# Editing a minibinder against a HIT family hydrolase

The target, a HIT family hydrolase: MSDCIFCAIAARDIHGRIVHETEHSLAFLDVNPLAPGHTLVVPKDHYARLDDLPDEISEDLFRTVDELVPRVEEAVDADATNIGLNNGPAAGQEVEHVHAHIIPRFEDDGGNPIHAVAGKRPDLSDEEMDDIESDISDL

The starting binder: SLPTLEELRKLMYDIAKPYMAMMRELRENGDYKELEETKAMFEEVLRAHLATIREYKEAEAAQ

Structure prediction before any mutation:
């Protein structure tokens, strides 16, 4: 917790280019942006995974993302955005503190859609799909 | 002369930038052992910075 750069930015112990703040959330520019306007939205308190977020924190976080998307797009004249987060190290989470990305996109920028982040597509049978459907629905 | 609190905050921002870029590159290349080592080093640097920030805040409050 005390060794987290996003916590330190929220506490104002490290400089950050802060663009928005709510009771539970902070938004600031990515220090190594993938595009102009690349923005991170984080809970101010330290939580490593989405399922660790209390409901109120999660609701504030995603509402903040929703409100910021049009502002980010307008500010940099983006044609679109990719919005998402890496939940866990296997997905590429770089800092173990929940952070949502808002990544501006521009016509012909050479980038990939969000669904291209995964590697090999699985070959799942209908039975395997039915089992997965049931297992998720029963939790 | 001693840096101001704001100068310290900016210095750590400047230090963090190359660490974050390196960790991203290591992850993209699948160099997970080196990624863990770099992350640990960055965390030590961050810990030292936060201790310094605390000392500066205490000194300014005493003025």
């Amino acid at each position: 917790m005390s060794d987290c750069i996003f916590c330190a930015i929220a506490a104002r112990d490290i400089h950050g280019r802060i663009v928005h703040e709510t009771e539970h959330s902070l938004a600031f520019l990515d220090v190594n942006p993938l595009a102009p306007g690349h923005t991170l939205v984080v809970p101010k308190d330290h939580y490593a995974r989405l399922d660790d977020l209390p409901d109120e924190i999660s609701e504030d976080l995603f509402r903040t993302v929703d409100e910021l998307v049009p502002r980010v797009e307008e500010a940099v004249d983006a044609d679109a955005t990719n919005i998402g987060l890496n939940n866990g190290p296997a997905a590429g989470q770089e800092v173990e503190h929940v952070h949502a990305h808002i990544i501006p996109r521009f016509e012909d920028d050479g980038g990939n859609p969000i669904h291209a982040v995964a590697g090999k597509r699985p070959d799942l049978s209908d039975e395997e799909m039915d089992d997965i459907e049931s297992d998720i629905s029963d939790l | 002369s001693l840096p101001t609190l704001e100068e310290l905050r900016k210095l750590m921002y400047d230090i963090a930038k190359p660490y974050m870029a390196m960790m991203r590159e290591l992850r993209e290349n699948g160099d997970y052992k080196e990624l863990e080592e770099t992350k640990a080093m960055f965390e030590e640097v961050l810990r030292a910075h936060l201790a310094t920030i605390r000392e500066y805040k205490e000194a300014e409050a005493a003025q």

The site consists mostly of loops. The binder's first helix runs along target residues Arg12 to Arg17, past Val31 and Asn32, to Gly92 through Glu94. Its second helix meets the target's Asp3, Cys4, Asp13 and helical Ile5.

Every structure here, and every gain, loss or unchanged result, is a computational estimate rather than a measurement. Each trial is compared with the working design, the best one so far.

## Trial 1: R9M

Problem: With R9M in the first helix, would you predict a stronger or weaker binder?

Solution: Far weaker, by prediction. Binder Arg9 lies against target Arg12 through His15 and hydrogen-bonds to the backbone of Arg12. Methionine's side chain cannot donate that bond, which may matter, but the variant has no reliable pose to inspect.

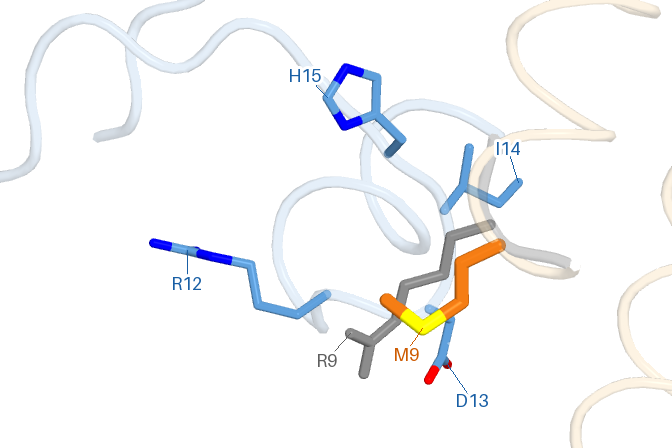
R9M, with the old side chain gray, the new one orange, and target Arg12, Asp13, Ile14 and His15 blue. Throughout, dashed lines are the polar contacts of just the one model drawn; some don't hold up in repeat predictions, and the text doesn't count them.

## Trial 2: M20F

Problem: Consider M20F, further along that helix. Does it raise, lower or preserve predicted binding?

Solution: It roughly preserves it. Binder Met20 rests on target Val31, whereas phenylalanine reaches target Ile5 and Val95, apparently an even exchange of hydrophobic contacts. Met20 stays.

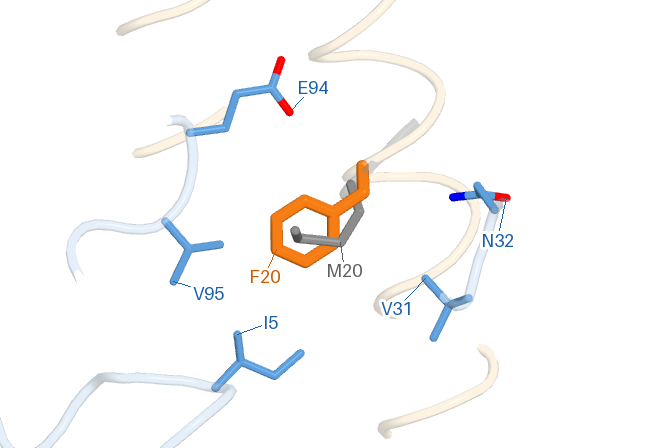
M20F among target Ile5, Val31, Asn32, Glu94 and Val95.

## Trial 3: Y13K

Problem: True or false: with Y13K in the first helix, the binder is predicted to hold less tightly than the working design.

Solution: True, by a wide margin. Binder Tyr13 sits against target His15 and Val31 and hydrogen-bonds to Arg17. The lysine variant cannot be placed with confidence, plausibly because it loses the ring and brings positive charge near that arginine.

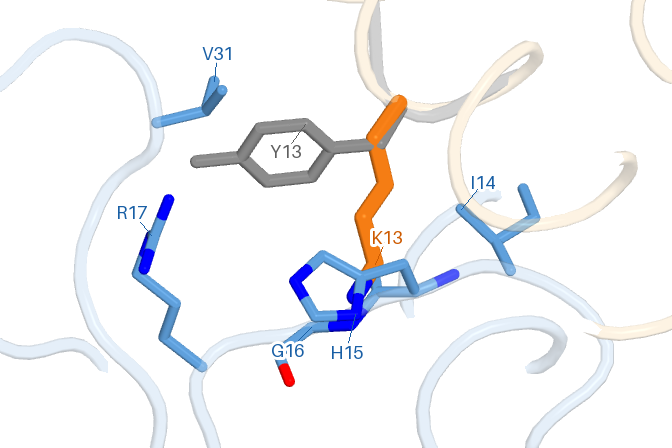
Y13K laid onto the earlier design's pose, near target His15, Arg17 and Val31.

## Trial 4: R9W

Problem: Suppose R9W is introduced. What happens to modelled binding?

Solution: It falls sharply, and no dependable pose emerges. Tryptophan offers ample surface, but its rigid rings probably cannot reproduce arginine's reach to the backbone of target Arg12.

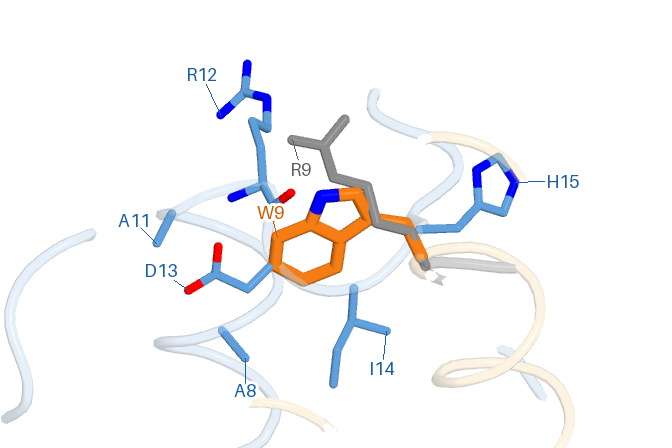
R9W laid onto the earlier design's pose, beside target Ala8 and Ala11 through His15.

## Trial 5: I53K

Problem: Would you expect I53K, in the second helix, to make a stronger or weaker binder?

Solution: Much weaker, as computed. Binder Ile53 leans on target Asp13, so lysine might seem to offer a salt bridge. Yet the variant's placement is uncertain, and the contacts do not reveal why. Isoleucine's compact hydrophobic shape may support the binder's own fold.

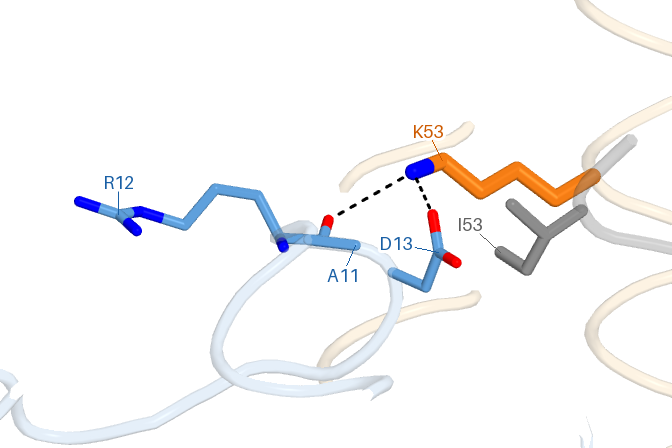
I53K near target Ala11, Arg12 and Asp13.

## Trial 6: K10Y

Problem: Take K10Y, in the first helix. Does predicted binding rise, fall or hold?

Solution: It rises, and K10Y joins the working design. Both side chains touch target His15, but a flat aromatic ring may suit the histidine better than a flexible, charged chain. Meanwhile, the salt bridge to target Glu94 passes from binder Arg24 to Arg27.

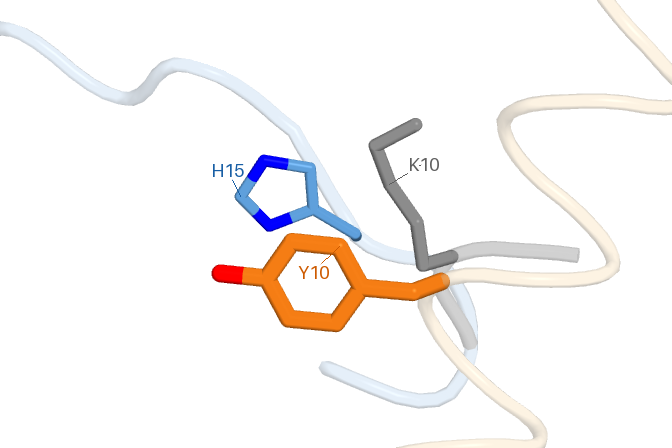
K10Y beside target His15.

## Trial 7: F42Y and H49F

Problem: True or false: F42Y with H49F, both in the second helix, loosens predicted binding.

Solution: True, and greatly. Binder Phe42 nestles against target Ile5, which the more polar tyrosine only grazes. Binder Phe49 keeps histidine's contact with target Ile14 but loses the hydrogen bond to the Asp13 backbone. Binder Arg27 also stops resting on target Glu94. Either edit, or both, could be responsible.

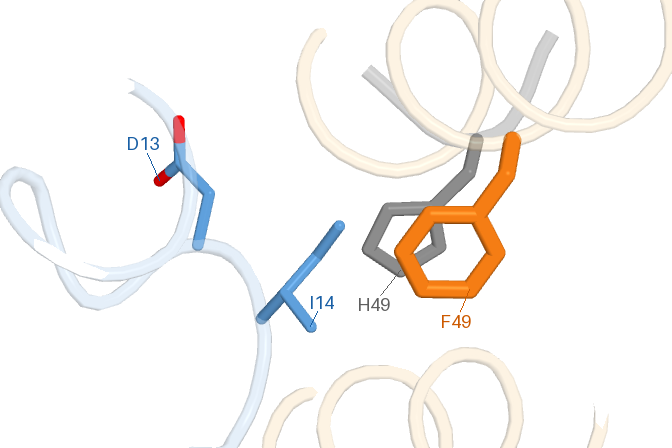
H49F beside target Asp13 and Ile14.

## Trial 8: F42M

Problem: Suppose the only edit is F42M. What becomes of computed binding?

Solution: It weakens severely, leaving no trustworthy pose. Methionine is hydrophobic too, so the fit against target Ile5 seems to depend on phenylalanine's size and shape as well.

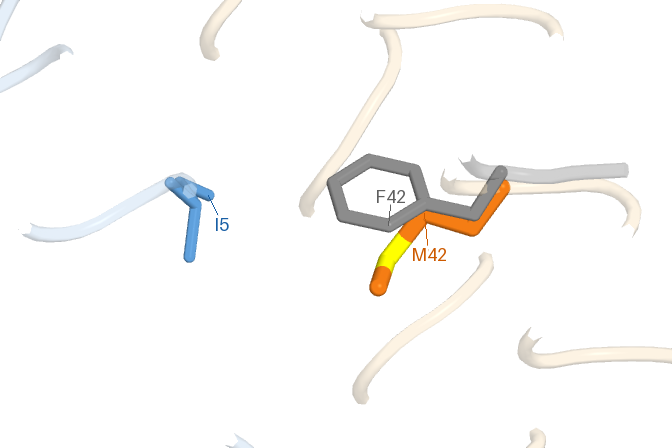
F42M beside target Ile5.

## Trial 9: A21P

Problem: If A21P is made in the first helix, is the modelled binder stronger or weaker?

Solution: Far weaker. Proline makes fuller contact with target Asn32 than alanine does. However, binder Arg24 loses its salt bridge to target Asp30 and its hydrogen bond to the Asn32 backbone, and binder His49 loses its bond to target Asp13. Proline lacks a backbone amide hydrogen and probably distorts the helix.

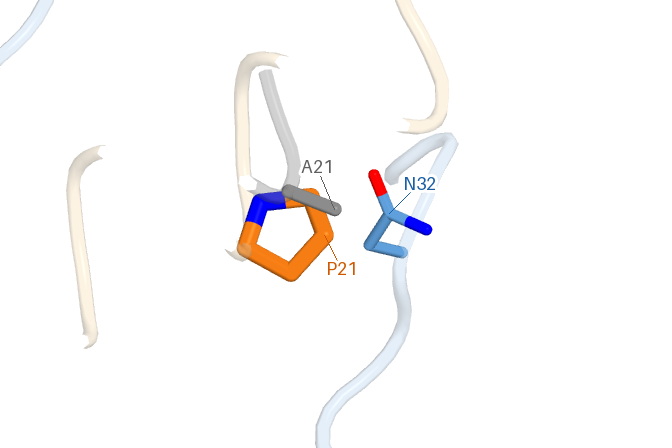
A21P beside target Asn32.

## Trial 10: R27L and L35R

Problem: Consider R27L in the first helix with L35R in the second. Do they raise, lower or preserve predicted binding?

Solution: They lower it steeply. Binder Arg27 contacts target Gly92 and pairs with Glu94, while leucine merely brushes Gly92. The binder's new Arg35 hardly reaches target Gln93 and Glu94, and its Glu43 now sits near the like-charged target Asp3. Poorer charge pairing is plausible, though neither edit is isolated.

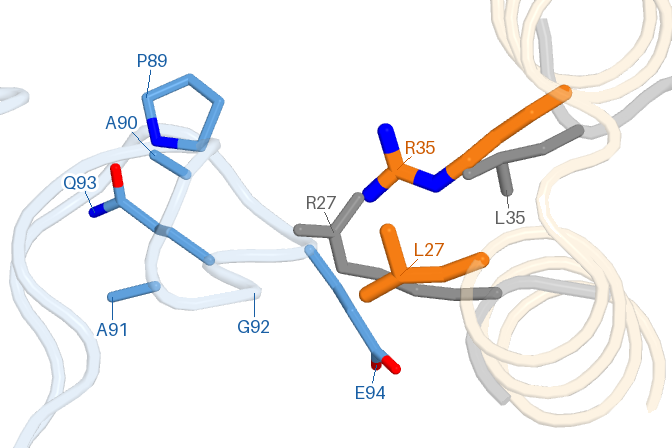
R27L and L35R beside target Pro89 through Glu94.

## Trial 11: A21V

Problem: True or false: the A21V variant is expected to bind less tightly than the working design.

Solution: False; predicted binding is roughly equal, so the edit is not kept. Valine settles against target Asn32, as does binder Arg24, which takes the bridge to target Glu94 back from Arg27. Binder Arg47 gains contact with target Asp3, but binder Lys17 lets go of target Val31 and Asn32. The changes may cancel.

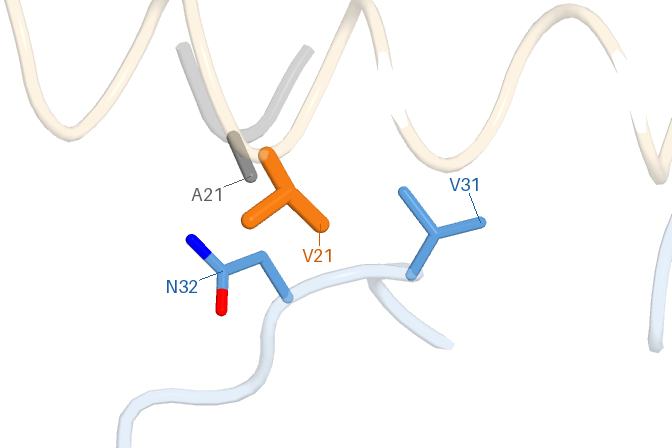
A21V beside target Val31 and Asn32.

## Trial 12: R9Y

Problem: Suppose the binder now receives R9Y. How does predicted binding respond?

Solution: It drops heavily, with no convincing placement. Tyrosine can donate a hydrogen bond, but the loop around target Arg12 appears to prefer arginine's combination of length, flexibility and charge.

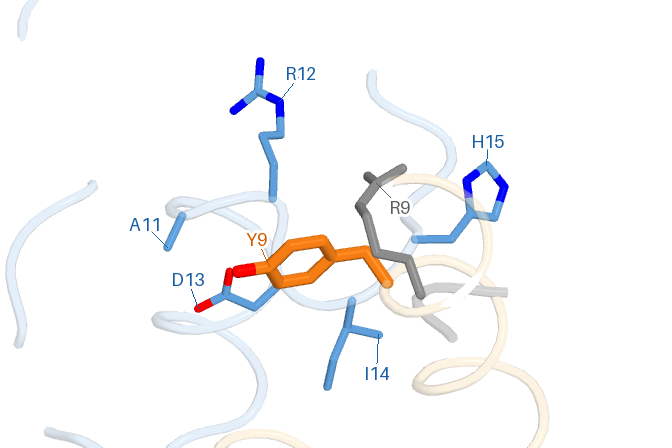
R9Y laid onto the earlier design's pose, beside target Ala11 through His15.

## Trial 13: E43Q and H49Y

Problem: With E43Q and H49Y in the second helix, would you predict a stronger or weaker binder?

Solution: Stronger, by prediction, and both edits are carried forward. Binder Tyr49 preserves histidine's hydrogen bond to the target Asp13 backbone and its contact with Ile14. Binder Glu43 has no steady partner; glutamine skims target Asp3 and may ease repulsion there. Binder Arg47 also gains contact with Asp3, and Arg24 replaces Arg27 in bridging to target Glu94. The credit cannot be divided between the edits.

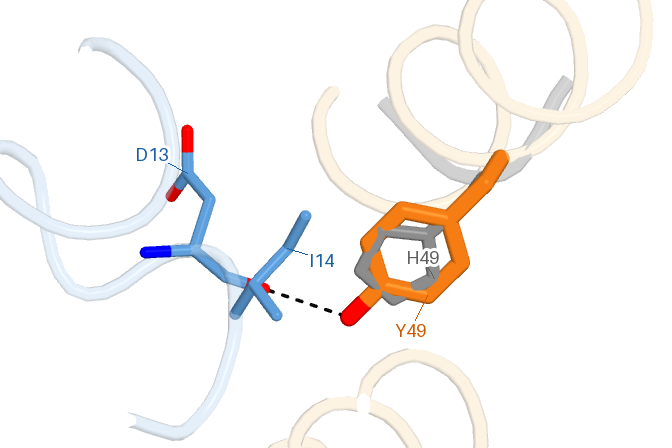
H49Y beside target Asp13 and Ile14.

## Trial 14: M20F

Problem: Consider M20F in this updated design. Does it raise, lower or preserve modelled binding?

Solution: Again it roughly preserves it, and Met20 remains. Phenylalanine once more trades target Val31 for Ile5 and Val95. The bridge to target Glu94 moves from binder Arg24 to Arg27, suggesting that either arginine can serve.

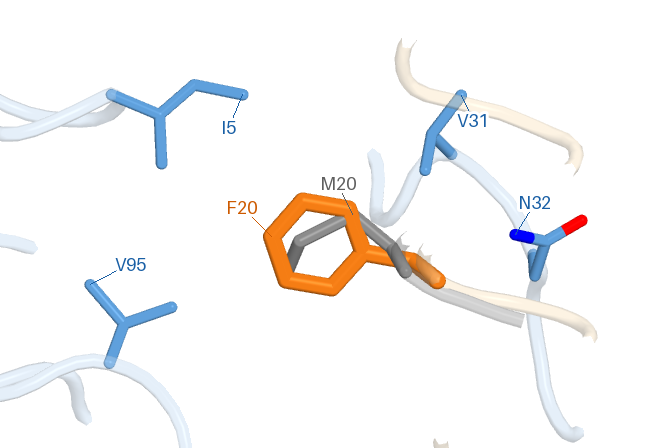
M20F among target Ile5, Val31, Asn32 and Val95.

## Trial 15: K17L

Problem: True or false: K17L, in the first helix, weakens computed binding.

Solution: True, and the loss is large. Binder Lys17 lies on target Val31 and hydrogen-bonds through its own backbone to target Asn32. Leucine scarcely meets Val31, the bond disappears, and binder Arg47 slips off target Asp3. Since A21V sheds the same Lys17 contacts without a net cost, contacts alone do not explain this.

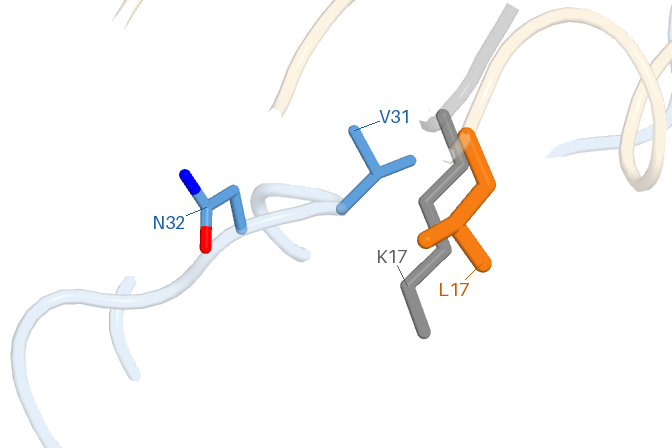
K17L beside target Val31 and Asn32.

## Trial 16: M20H and Q43N

Problem: Suppose M20H and Q43N arrive together. What happens to predicted binding?

Solution: It weakens. Methionine's packing against target Val31 gives way to histidine's glancing contacts with Ile5, Val31, Asn32 and Val95. Binder Asn43, like glutamine, only skims target Asp3. A polar ring in a largely hydrophobic patch may be the cause, but Q43N could contribute.

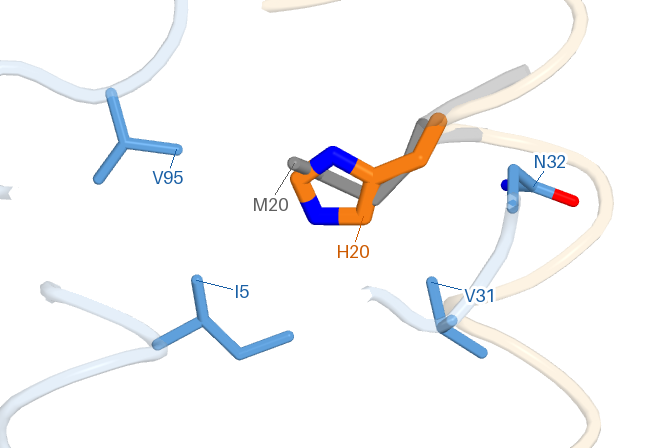
M20H among target Ile5, Val31, Asn32 and Val95.

## Trial 17: A21G

Problem: If A21G is made, do you expect a stronger or weaker binder?

Solution: Stronger, as modelled, and the edit is kept. Glycine and alanine both just brush target Asn32, so this contact does not explain the gain. Glycine may let the helix adjust subtly against the loop.

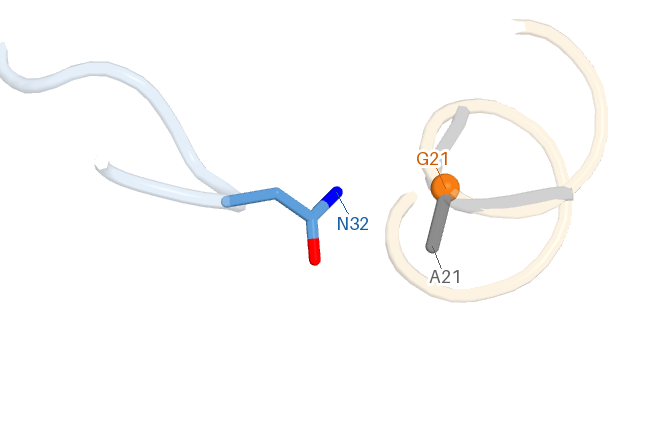
A21G beside target Asn32.

## What this target wants from a binder

The best design carries K10Y, A21G, E43Q and H49Y. It is predicted to bind far better than the start, with a confidently modelled interface.

Its sequence: SLPTLEELRYLMYDIAKPYMGMMRELRENGDYKELEETKAMFQEVLRAYLATIREYKEAEAAQ

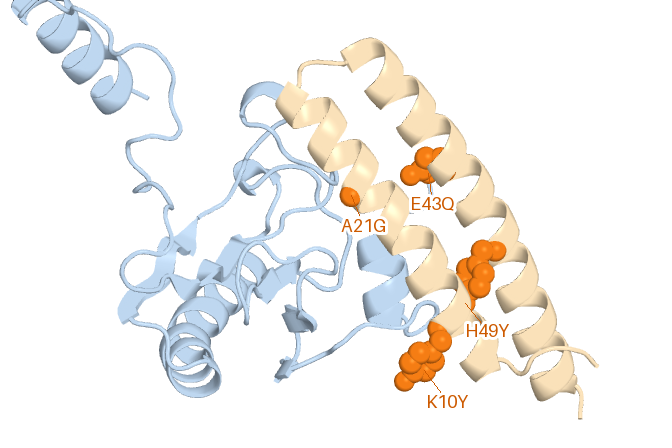
The final complex, with the target pale blue, the binder pale orange, and side chains that differ from the start as orange spheres.

On the binder's first helix, the predictions favor Arg9 against the target's Arg12 to His15 loop, with Tyr10 and Tyr13 against His15. They favor lysine over leucine at position 17, hydrophobic methionine or phenylalanine at 20, and glycine at 21. In the final model, binder Arg24 pairs with the acidic target Asp30 and Glu94, while binder Arg27 hydrogen-bonds to the target Gln93 backbone.

On the second helix, they favor Phe42 against target Ile5, and neutral Gln43 together with Tyr49, which finish hydrogen-bonded to the backbones of target Asp3 and Asp13, respectively. The binder's Met12, Leu46 and Leu50 add packing and its Lys57 bridges to target Asp13, though no trial tests these.

The predictions disfavor methionine or aromatics at binder position 9, lysine at 13 or 53, proline at 21 and methionine at 42. They also disfavor the pairs F42Y with H49F, R27L with L35R, and M20H with Q43N.